Residue changes in a 72-residue minibinder against a bacterial BrnT family toxin

The surface covered by the binder is mixed ground, with hydrophobic and aromatic patches lying beside acidic and basic side chains. It belongs to a BrnT family toxin from bacteria, and the chain shown may be one domain of it. Every structure and every verdict on binding given here is computed, not measured.

Target sequence: MLKGELEIDGLFEWWSDKNEANIKKHHYSFKEVEKIFNDPYFYEIYDIEHSDEEQARYFGLGIIEEKCLVLQVSYTEEERIHIITARDATPKEREVYFERLRRAYC
Starting binder sequence: MLEEVLSFFKSKGSPEELIEEVEKVIEEYPDDKIKAIARMYKIVKKFKWKSPEESAEYRQFLIDYAMELQNQ

Predicted structure:
């Protein structure tokens, strides 16, 4: 995979080639998905498969108001939030998001 | 440095524990405002809030403020 340049946007960062690939494949830019991290019900899940001793990786589930859809974002957070991928949540992931939301109100 | 962030946290009536954590971060990163804000974001995200909406206001402020600093 070709290395892109590191793009920095406030508290967020990403590789430019990853952002371009994500737009092509999933139709989301990382810039537009930054707002998912402001979802009051944003749900961070430790990614045990892709984490190792050197780096913790996470999945996040949240909604962007304009789309009214649950998205899944993959990222690390050593200093800045380093976005890796972003896509529509699967039906199972949406179920997880709304189950957590239901518990927050119970 | 970062007095505006501390002022925001105090104006919200934040728990003393949270204020102390933020003050420690300011002292720890005197020369790197963005790193300080990123650390505060992690603290806010991990803090035990009464409701998720409380956390969102703090997270939004920190994200916006970091953008303002980068664009100076």
């Amino acid at each position: 995979m070709l290395k892109g340049e590191l793009e920095i946007d406030g508290l967020f960062e990403w590789w430019s080639d990853k952002n371009e690939a994500n737009i092509k494949k999933h139709h989301y830019s990382f810039k537009e998905v930054e707002k998912i991290f402001n979802d009051p019900y944003f749900y961070e899940i430790y990614d045990i498969e892709h984490s190792d001793e050197e780096q913790a990786r996470y999945f996040g589930l949240g909604i962007i108001e304009e789309k009214c859809l649950v998205l899944q974002v993959s990222y690390t957070e050593e200093e800045r939030i380093h976005i890796i991928t972003a896509r529509d949540a699967t039906p199972k992931e949406r179920e997880v998001y709304f189950e957590r939301l239901r518990r927050a109100y119970c | 440095m970062l007095e505006e962030v501390l002022s925001f946290f105090k104006s919200k009536g934040s728990p003393e524990e949270l204020i102390e954590e933020v003050e420690k971060v300011i002292e720890e990163y005197p020369d790197d405002k963005i790193k300080a804000i990123a650390r505060m974001y992690k603290i806010v995200k991990k803090f035990k809030w009464k409701s998720p909406e409380e956390s969102a206001e703090y997270r939004q402020f920190l994200i916006d403020y970091a953008m303002e600093l980068q664009n100076q």

On the target, Leu11, Phe12, Pro40, Tyr41, Phe42 and Ile81 offer hydrophobic or aromatic surface, Asp9, Glu34, Glu44, Glu77 and Glu79 are acidic, and Lys31 and Lys35 are basic. The binder meets this surface with its third and fourth helices. On helix 3, binder Ile37 and Tyr41 lie against target Leu11, and binder Lys42 and Lys45 sit beside target Glu77. On helix 4, binder Pro52 and Ala56 cover target Pro40, Arg59 and Gln60 meet Asn38, Ile63 meets Phe12, and Ala66, Met67 and Gln70 line the stretch from Ile8 to Leu11. Each round alters the incumbent, the best design so far, and a variant takes over only if it is predicted to be better.

The first round makes one change on helix 4 of the binder, Met67→Lys. The methionine rests against target Asp9 and makes no polar contact. The change is predicted to be helpful, and the lysine variant becomes the incumbent. Lys67 still lies against Asp9 but now forms salt bridges with target Asp9 and Glu34, at the price of sitting near the like-charged Lys31. A positive charge probably suits this largely acidic spot better than a neutral side chain does.

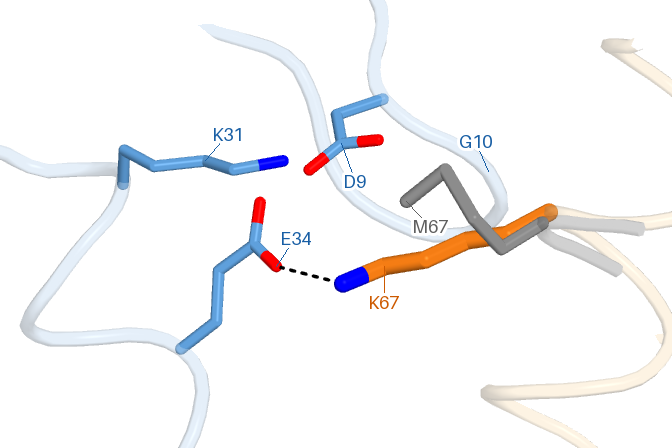
Met67→Lys on the binder, old side chain gray and new one orange, with target Asp9, Gly10, Lys31 and Glu34 in blue. Throughout, dashed lines are the polar contacts of just the one model drawn; the text follows the consensus of the predictions, so the two can differ.

The next round pairs Lys42→Arg on helix 3 with Lys67→Arg on helix 4. Binder Lys42 lies along target Glu77 and hydrogen-bonds to the backbone of Glu77 and Glu78; Lys67 has the salt bridges just described. The pair is predicted to be harmless, with no real gain, so the incumbent stays. Arg67 repeats the contacts of Lys67, while Arg42 keeps to Glu77 and shifts its hydrogen bond to the backbone of Glu79. Both positions keep their positive charge, which may be why little changes.

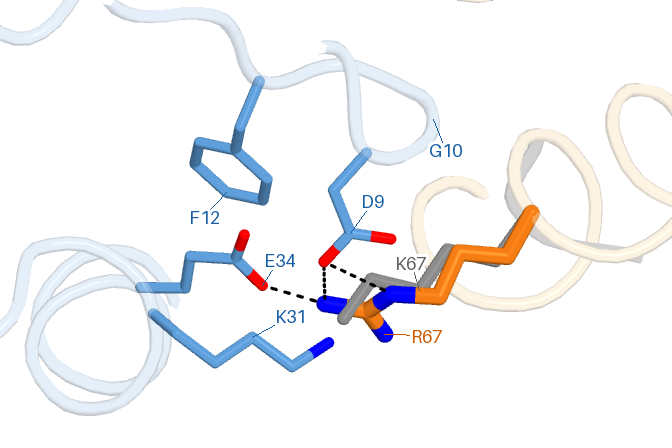
Lys67→Arg on the binder, with target Asp9, Gly10, Phe12, Lys31 and Glu34.

Round three turns to neighbors on helix 4, Arg59→Ile and Gln60→His. Binder Arg59 hydrogen-bonds to the backbone of target Phe37 and Asp39 and lies on Asn38, to which Gln60 also hydrogen-bonds. The variant is predicted to bind about as well as the incumbent, which is retained. Yet Ile59 and His60 only graze Phe37 and Asn38, and the hydrogen bonds are gone. Binder Glu53 now meets target Tyr41, but the contacts alone do not explain why so much can be lost at so little cost.

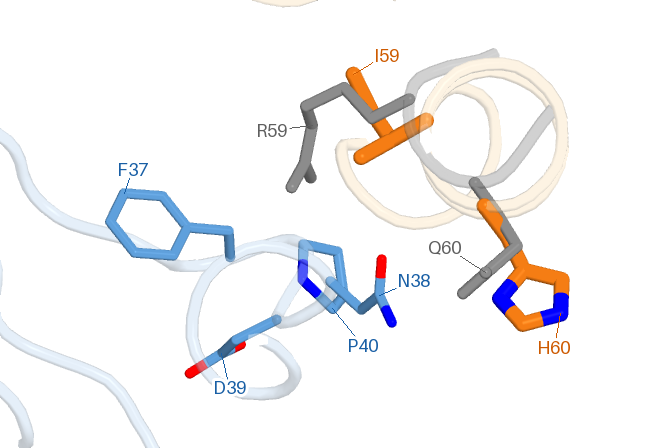
Arg59→Ile and Gln60→His on the binder, with target Phe37, Asn38, Asp39 and Pro40.

Round four combines Lys35→Arg on helix 3 with Ile63→Tyr on helix 4. Binder Lys35 lies against target Glu79, and Ile63 against Phe12. Together the changes are predicted to leave binding much as it was, and the incumbent is kept. Arg35 adds a salt bridge to Glu79. Tyr63 spreads over target Phe12, Glu34, Lys35 and Asn38 and hydrogen-bonds to Glu34. Against this, Gln60 loses its hydrogen bond to Asn38 and Ala66 its contact with Gly10, losses that may offset the new contacts.

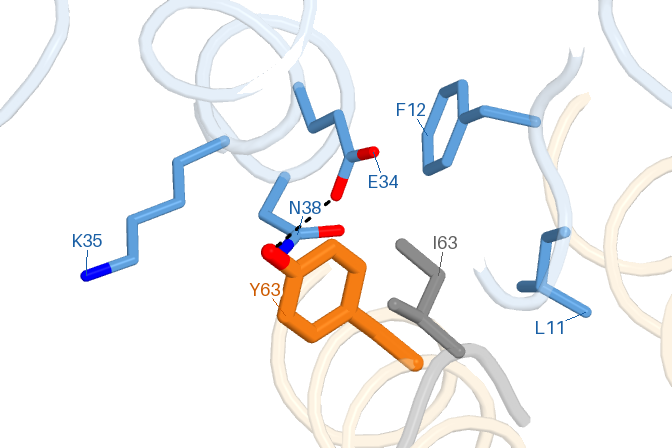
Ile63→Tyr on the binder, with target Leu11, Phe12, Glu34, Lys35 and Asn38.

Two helix 3 positions change in round five, Tyr41→Glu and Lys45→Met. Binder Tyr41 covers target Leu11, Glu77 and Ile81 and hydrogen-bonds to the backbone of Phe37; Lys45 forms salt bridges with Glu44 and Glu77. The pair is predicted to diminish binding and is dropped. Glu41 keeps only Leu11 and sits near the like-charged Glu77, while Met45 rests on target Phe42 and Glu44 without a charge to offer. Adding a negative charge and removing a positive one beside acidic residues is a likely cause, though the two effects cannot be separated.

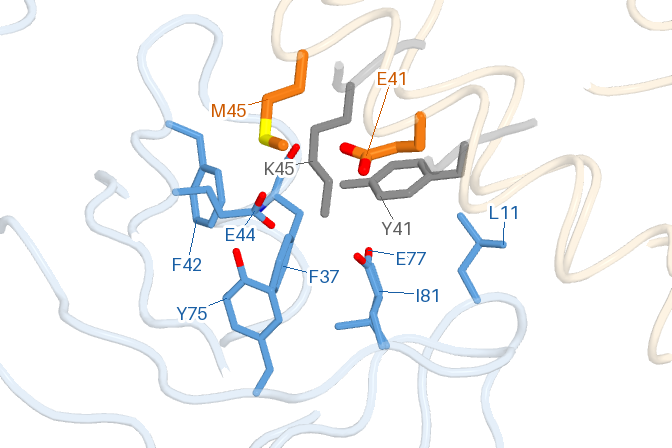
Tyr41→Glu and Lys45→Met on the binder, with target Leu11, Phe37, Phe42, Glu44, Tyr75, Glu77 and Ile81.

Round six tests Lys42→Glu with Lys67→Leu. In the incumbent, binder Lys42 sits on target Glu77 and bonds to the backbone there, and Lys67 pairs with Asp9 and Glu34. The variant is predicted to bind worse, so the incumbent is unchanged. Glu42 faces Glu77 with the same charge, and Leu67 touches Asp9 and Gly10 through nonpolar contact only. Both changes strip positive charge from acidic surroundings, which probably hurts, but the round does not say which matters more.

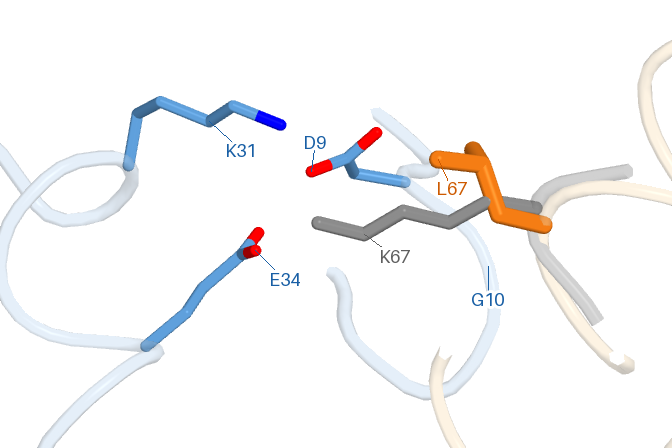
Lys67→Leu on the binder, with target Asp9, Gly10, Lys31 and Glu34.

A single change follows on helix 3, Ile34→Met. Binder Ile34 is at the rim, brushing target Gly10, Leu11 and Arg80. The change is predicted to be neutral and is not carried forward. Met34 makes similarly light contact with Gly10 and Arg80, and nearby Ala38 comes to rest on Glu79. One hydrophobic side chain replaces another where little is touched, so a small effect is unsurprising.

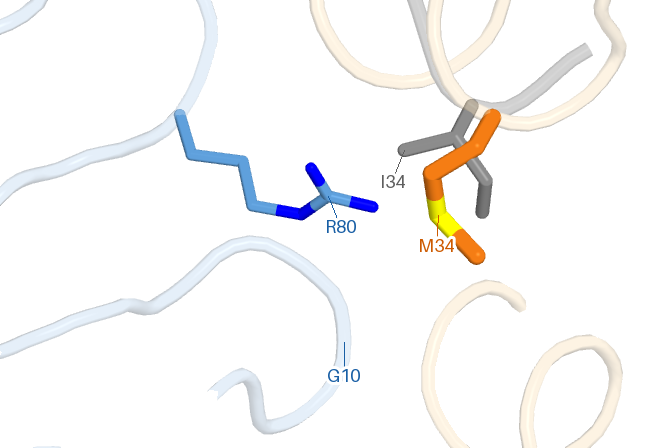
Ile34→Met on the binder, with target Gly10 and Arg80.

Round eight returns to helix 3 with Tyr41→Ile and Lys45→Asp. The tyrosine is the one lying over target Leu11, Glu77 and Ile81, and the lysine is the partner of Glu44 and Glu77. Together the changes are predicted to destabilize the complex severely, and the incumbent stands. The model gives no dependable placement for the variant, so its contacts cannot be described. An aspartate facing two glutamates would be expected to repel them, but the loss of the tyrosine may contribute too.

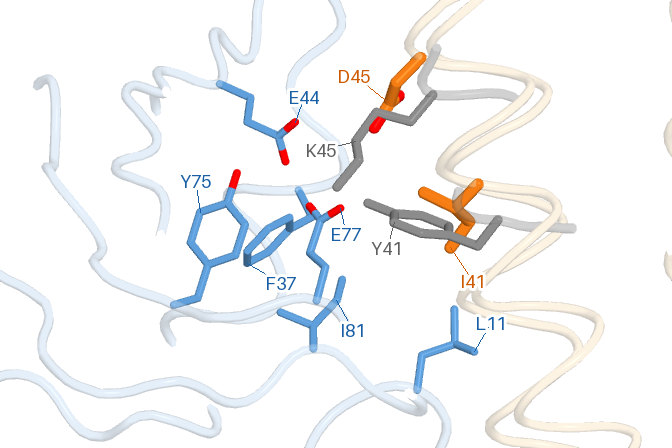
Tyr41→Ile and Lys45→Asp on the binder, with target Leu11, Phe37, Glu44, Tyr75, Glu77 and Ile81.

Tyr41→Ile appears again in round nine, now beside Lys42→Arg. The old residues are the tyrosine over Leu11 and Ile81 and the lysine at Glu77. This time the outcome is predicted to be harmless, without an advantage, and the incumbent remains. Ile41 retains only target Leu11, while Arg42 lies on Glu77 and forms salt bridges with Glu44 and Glu77. The arginine's added charge pairing may make up for the smaller side chain at 41. Isoleucine there is therefore not ruinous in itself, at least with arginine next door.

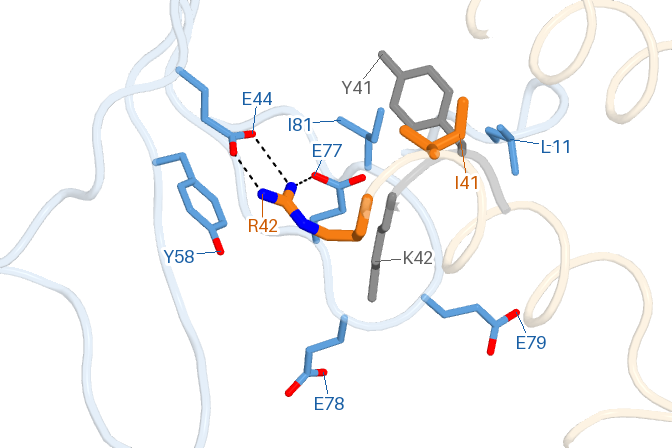
Tyr41→Ile and Lys42→Arg on the binder, with target Leu11, Glu44, Tyr58, Glu77, Glu78, Glu79 and Ile81.

Round ten places tyrosine at two sites, Lys35→Tyr on helix 3 and Lys67→Tyr on helix 4. Binder Lys35 lies on target Glu79; Lys67 bridges to Asp9 and Glu34. The variant is predicted to bind less well, and the incumbent holds. Tyr35 still rests on Glu79, and Tyr67 still touches Asp9 and hydrogen-bonds to it, but the link to Glu34 is gone. The missing positive charges are the likeliest reason, with the share of each change unknown.

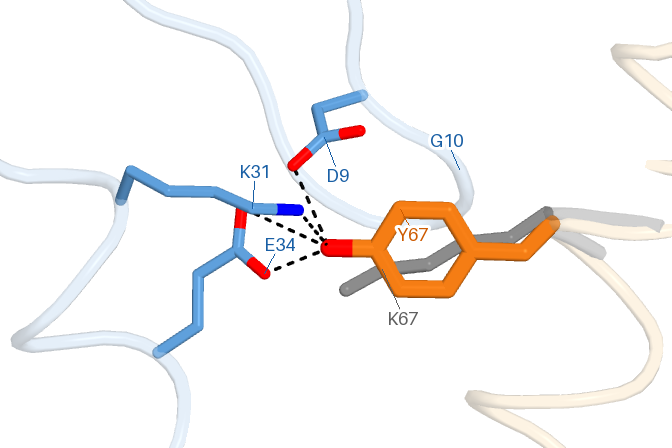
Lys67→Tyr on the binder, with target Asp9, Gly10, Lys31 and Glu34.

Next comes a lone trim on helix 3, Ile37→Val. Binder Ile37 lies against target Leu11. The effect on binding is predicted to be negligible, and the isoleucine stays in the incumbent. Val37 keeps the same contact with Leu11, as might be expected of a slightly smaller side chain that is equally hydrophobic.

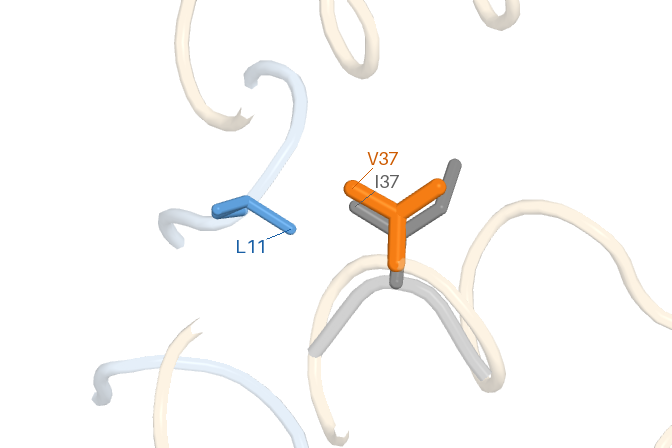
Ile37→Val on the binder, with target Leu11.

Round twelve changes the start of helix 4 with Glu53→Asp and Ala56→Ser. Binder Glu53 hydrogen-bonds to target Tyr41 and Tyr105, and Ala56 sits on Pro40. The pair is predicted to be harmless, and the incumbent is not replaced. Asp53 touches Tyr41 but loses both hydrogen bonds, perhaps because its side chain is shorter. Ser56 stays on Pro40, while binder Pro52 lets go of it. These losses appear to cost little.

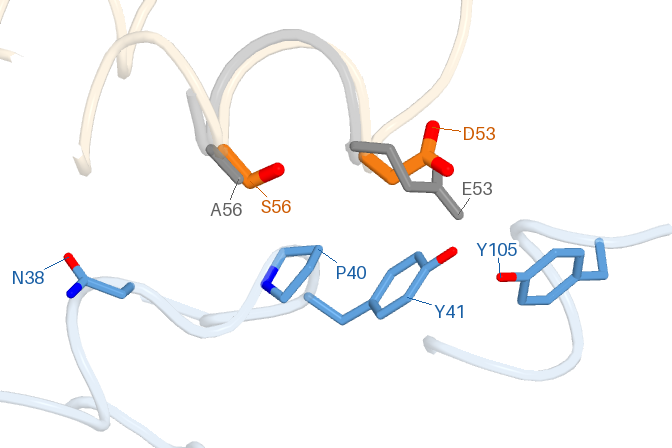
Glu53→Asp and Ala56→Ser on the binder, with target Asn38, Pro40, Tyr41 and Tyr105.

Round thirteen joins Ile34→Met with Ala66→Gly. Binder Ile34 makes only slight contact with the target, whereas Ala66, on helix 4, rests on Gly10 and Leu11. The result is predicted to be on a par with the incumbent, which continues. Met34 again skims Gly10, Leu11 and Arg80, and Gly66 has only a faint touch on Gly10. Little side chain is lost at 66, which fits the small effect.

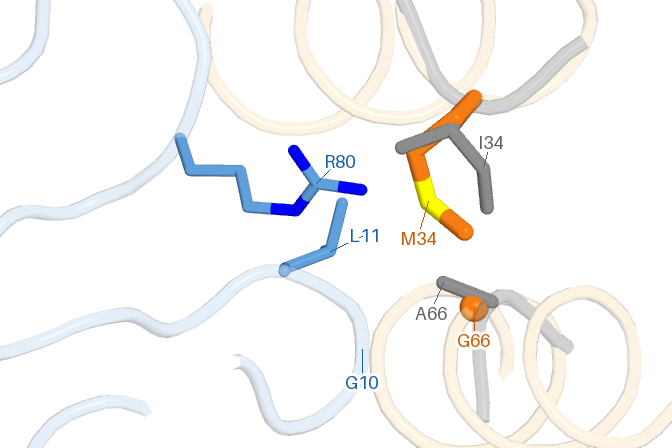
Ile34→Met and Ala66→Gly on the binder, with target Gly10, Leu11 and Arg80.

Round fourteen brings together Val25→Ile on helix 2 and Ile63→Tyr on helix 4. Binder Val25 has no steady contact with the target, and Ile63 lies against Phe12. The pair is predicted to boost binding, and the variant becomes the new incumbent. Ile25 still makes no steady contact. Tyr63 lies against target Phe12, Glu34, Lys35 and Asn38 and hydrogen-bonds to Glu34, as it did beside Arg35. Its larger, partly polar side chain may account for the gain, but neither change has been tested alone.

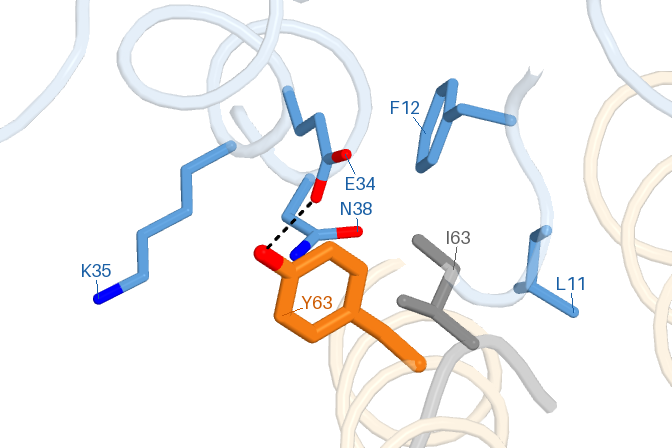
Ile63→Tyr on the binder, with target Leu11, Phe12, Glu34, Lys35 and Asn38.

Two polar helix 4 residues change in round fifteen, Arg59→Gln and Gln70→Phe. Binder Arg59 hydrogen-bonds to the backbone of target Phe37 and Asp39; Gln70 bonds to Asp9 and to the backbone of Gly10. The combination is predicted to be strongly harmful and is rejected. No trustworthy placement emerges, so there are no new contacts to read. Phenylalanine cannot replace the hydrogen bonds of Gln70, a plausible part of the trouble, especially as isoleucine at 59 was tolerated earlier.

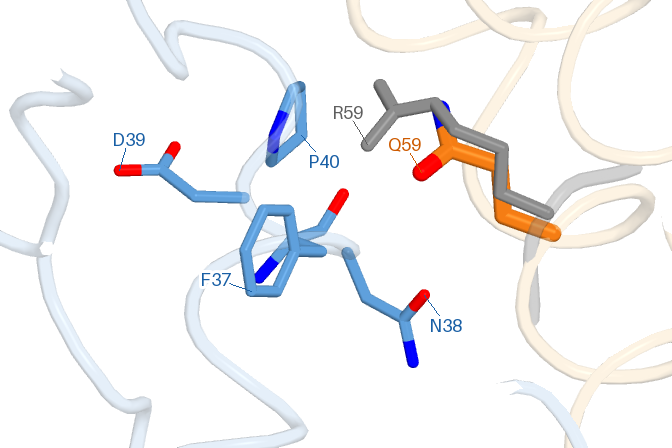
Arg59→Gln on the binder, with target Phe37, Asn38, Asp39 and Pro40.

Round sixteen puts leucine at two helix 3 positions, Ile37→Leu and Lys45→Leu. Binder Ile37 rests on target Leu11, and Lys45 forms salt bridges with Glu44 and Glu77. Binding is predicted to be far worse, and the incumbent is untouched. Again the model settles on no reliable arrangement. Losing the charge at 45 is the more obvious suspect, since Ile37→Leu swaps like for like, but the pair leaves this unproven.

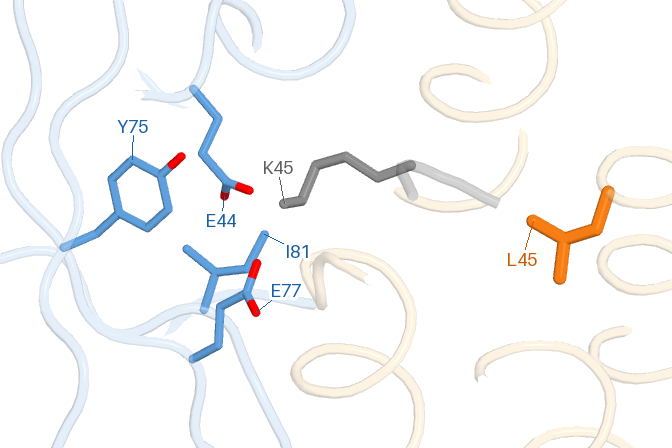
Lys45→Leu on the binder, laid onto the earlier design's pose, with target Glu44, Tyr75, Glu77 and Ile81.

Round seventeen combines Ile34→Gln on helix 3 with Ala56→Gly on helix 4. Binder Ile34 rests on target Gly10, and Ala56 on Pro40. The pair is predicted to be helpful and becomes the incumbent. The direct contacts actually thin out: Gln34 only skims Gly10, and Gly56 lightly meets Asn38 and Pro40. Elsewhere Glu53 settles on target Tyr41, Ala66 regains Gly10 and Gln70 bonds to the backbone of Ile8, while Ile37 loses Leu11. The contacts do not clearly explain the gain, and neither change can claim it.

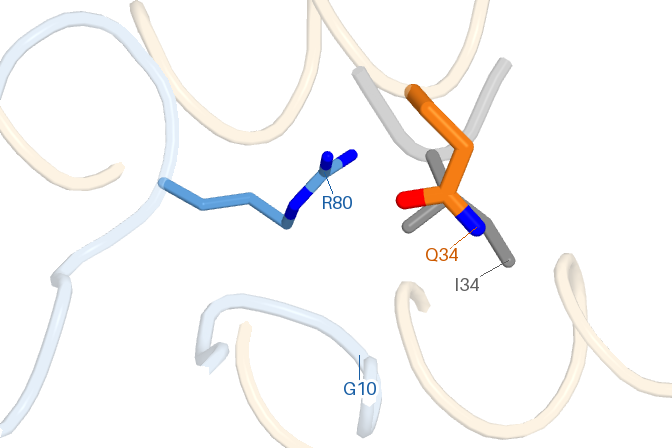
Ile34→Gln on the binder, with target Gly10 and Arg80.

Round eighteen pairs Lys42→Phe with Arg59→Lys. Binder Lys42 lies along target Glu77, and Arg59 bonds to the backbone of Phe37 and Asp39. The variant is predicted to bind worse, and the incumbent survives. Lys59 reproduces the contacts of Arg59. Phe42 covers Glu77, Arg80 and Ile81, but has no charge to set against Glu77, which makes it the likelier culprit, though not a proven one.

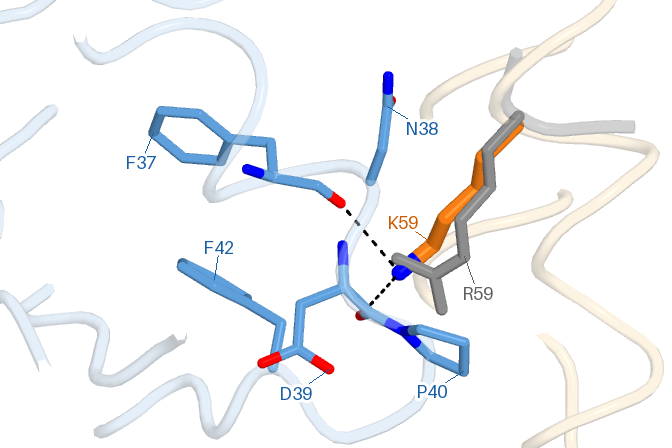
Arg59→Lys on the binder, with target Phe37, Asn38, Asp39, Pro40 and Phe42.

The best design overall is therefore the one from round seventeen, which carries Val25→Ile, Ile34→Gln, Ala56→Gly, Ile63→Tyr and Met67→Lys. It is predicted to bind far better than the starting design, with a confidently modelled interface.

Final binder sequence: MLEEVLSFFKSKGSPEELIEEVEKIIEEYPDDKQKAIARMYKIVKKFKWKSPEESGEYRQFLYDYAKELQNQ

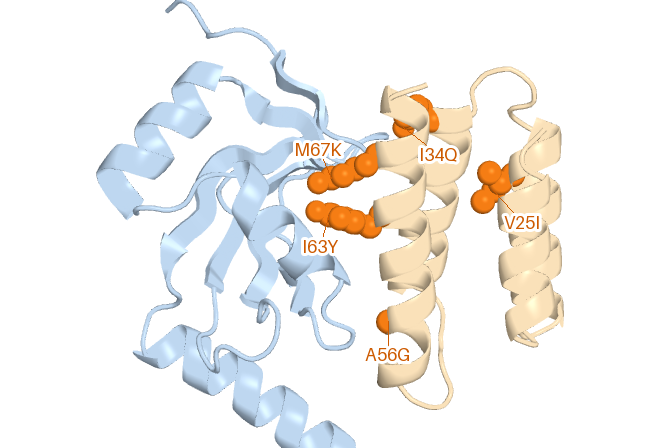
The whole final complex, target pale blue and binder pale orange, with side chains that differ from the start as orange spheres.

The predictions favor a binder that answers this target's acidic patches with positive charge. The clearest case is position 67, beside target Asp9 and Glu34: lysine beats methionine on its own, arginine is tolerated in a pair, and the pairs carrying leucine or tyrosine fare worse. Positions 42 and 45, near Glu44 and Glu77, also appear to want a basic residue. Arginine at 42 is harmless in both its pairs, while every pair that removes the charge at either site is predicted to be harmful. Position 35, by Glu79, accepts lysine or arginine.

Between these charges, position 41 favors a hydrophobic side chain over Leu11, with tyrosine the safe choice and isoleucine tolerated beside Arg42. Position 37 needs only a modest one, isoleucine or valine. At 63, tyrosine is promising for its reach from Phe12 to Glu34, though it is helpful in one pair and merely neutral in another. Small residues suit 56 and 66, and 34 is permissive. Arginine at 59 makes good hydrogen bonds but does not look essential, and glutamine at 70 is best kept. The things to avoid are acidic residues facing Glu77, uncharged ones at 42, 45 or 67, and, more tentatively, phenylalanine at 70.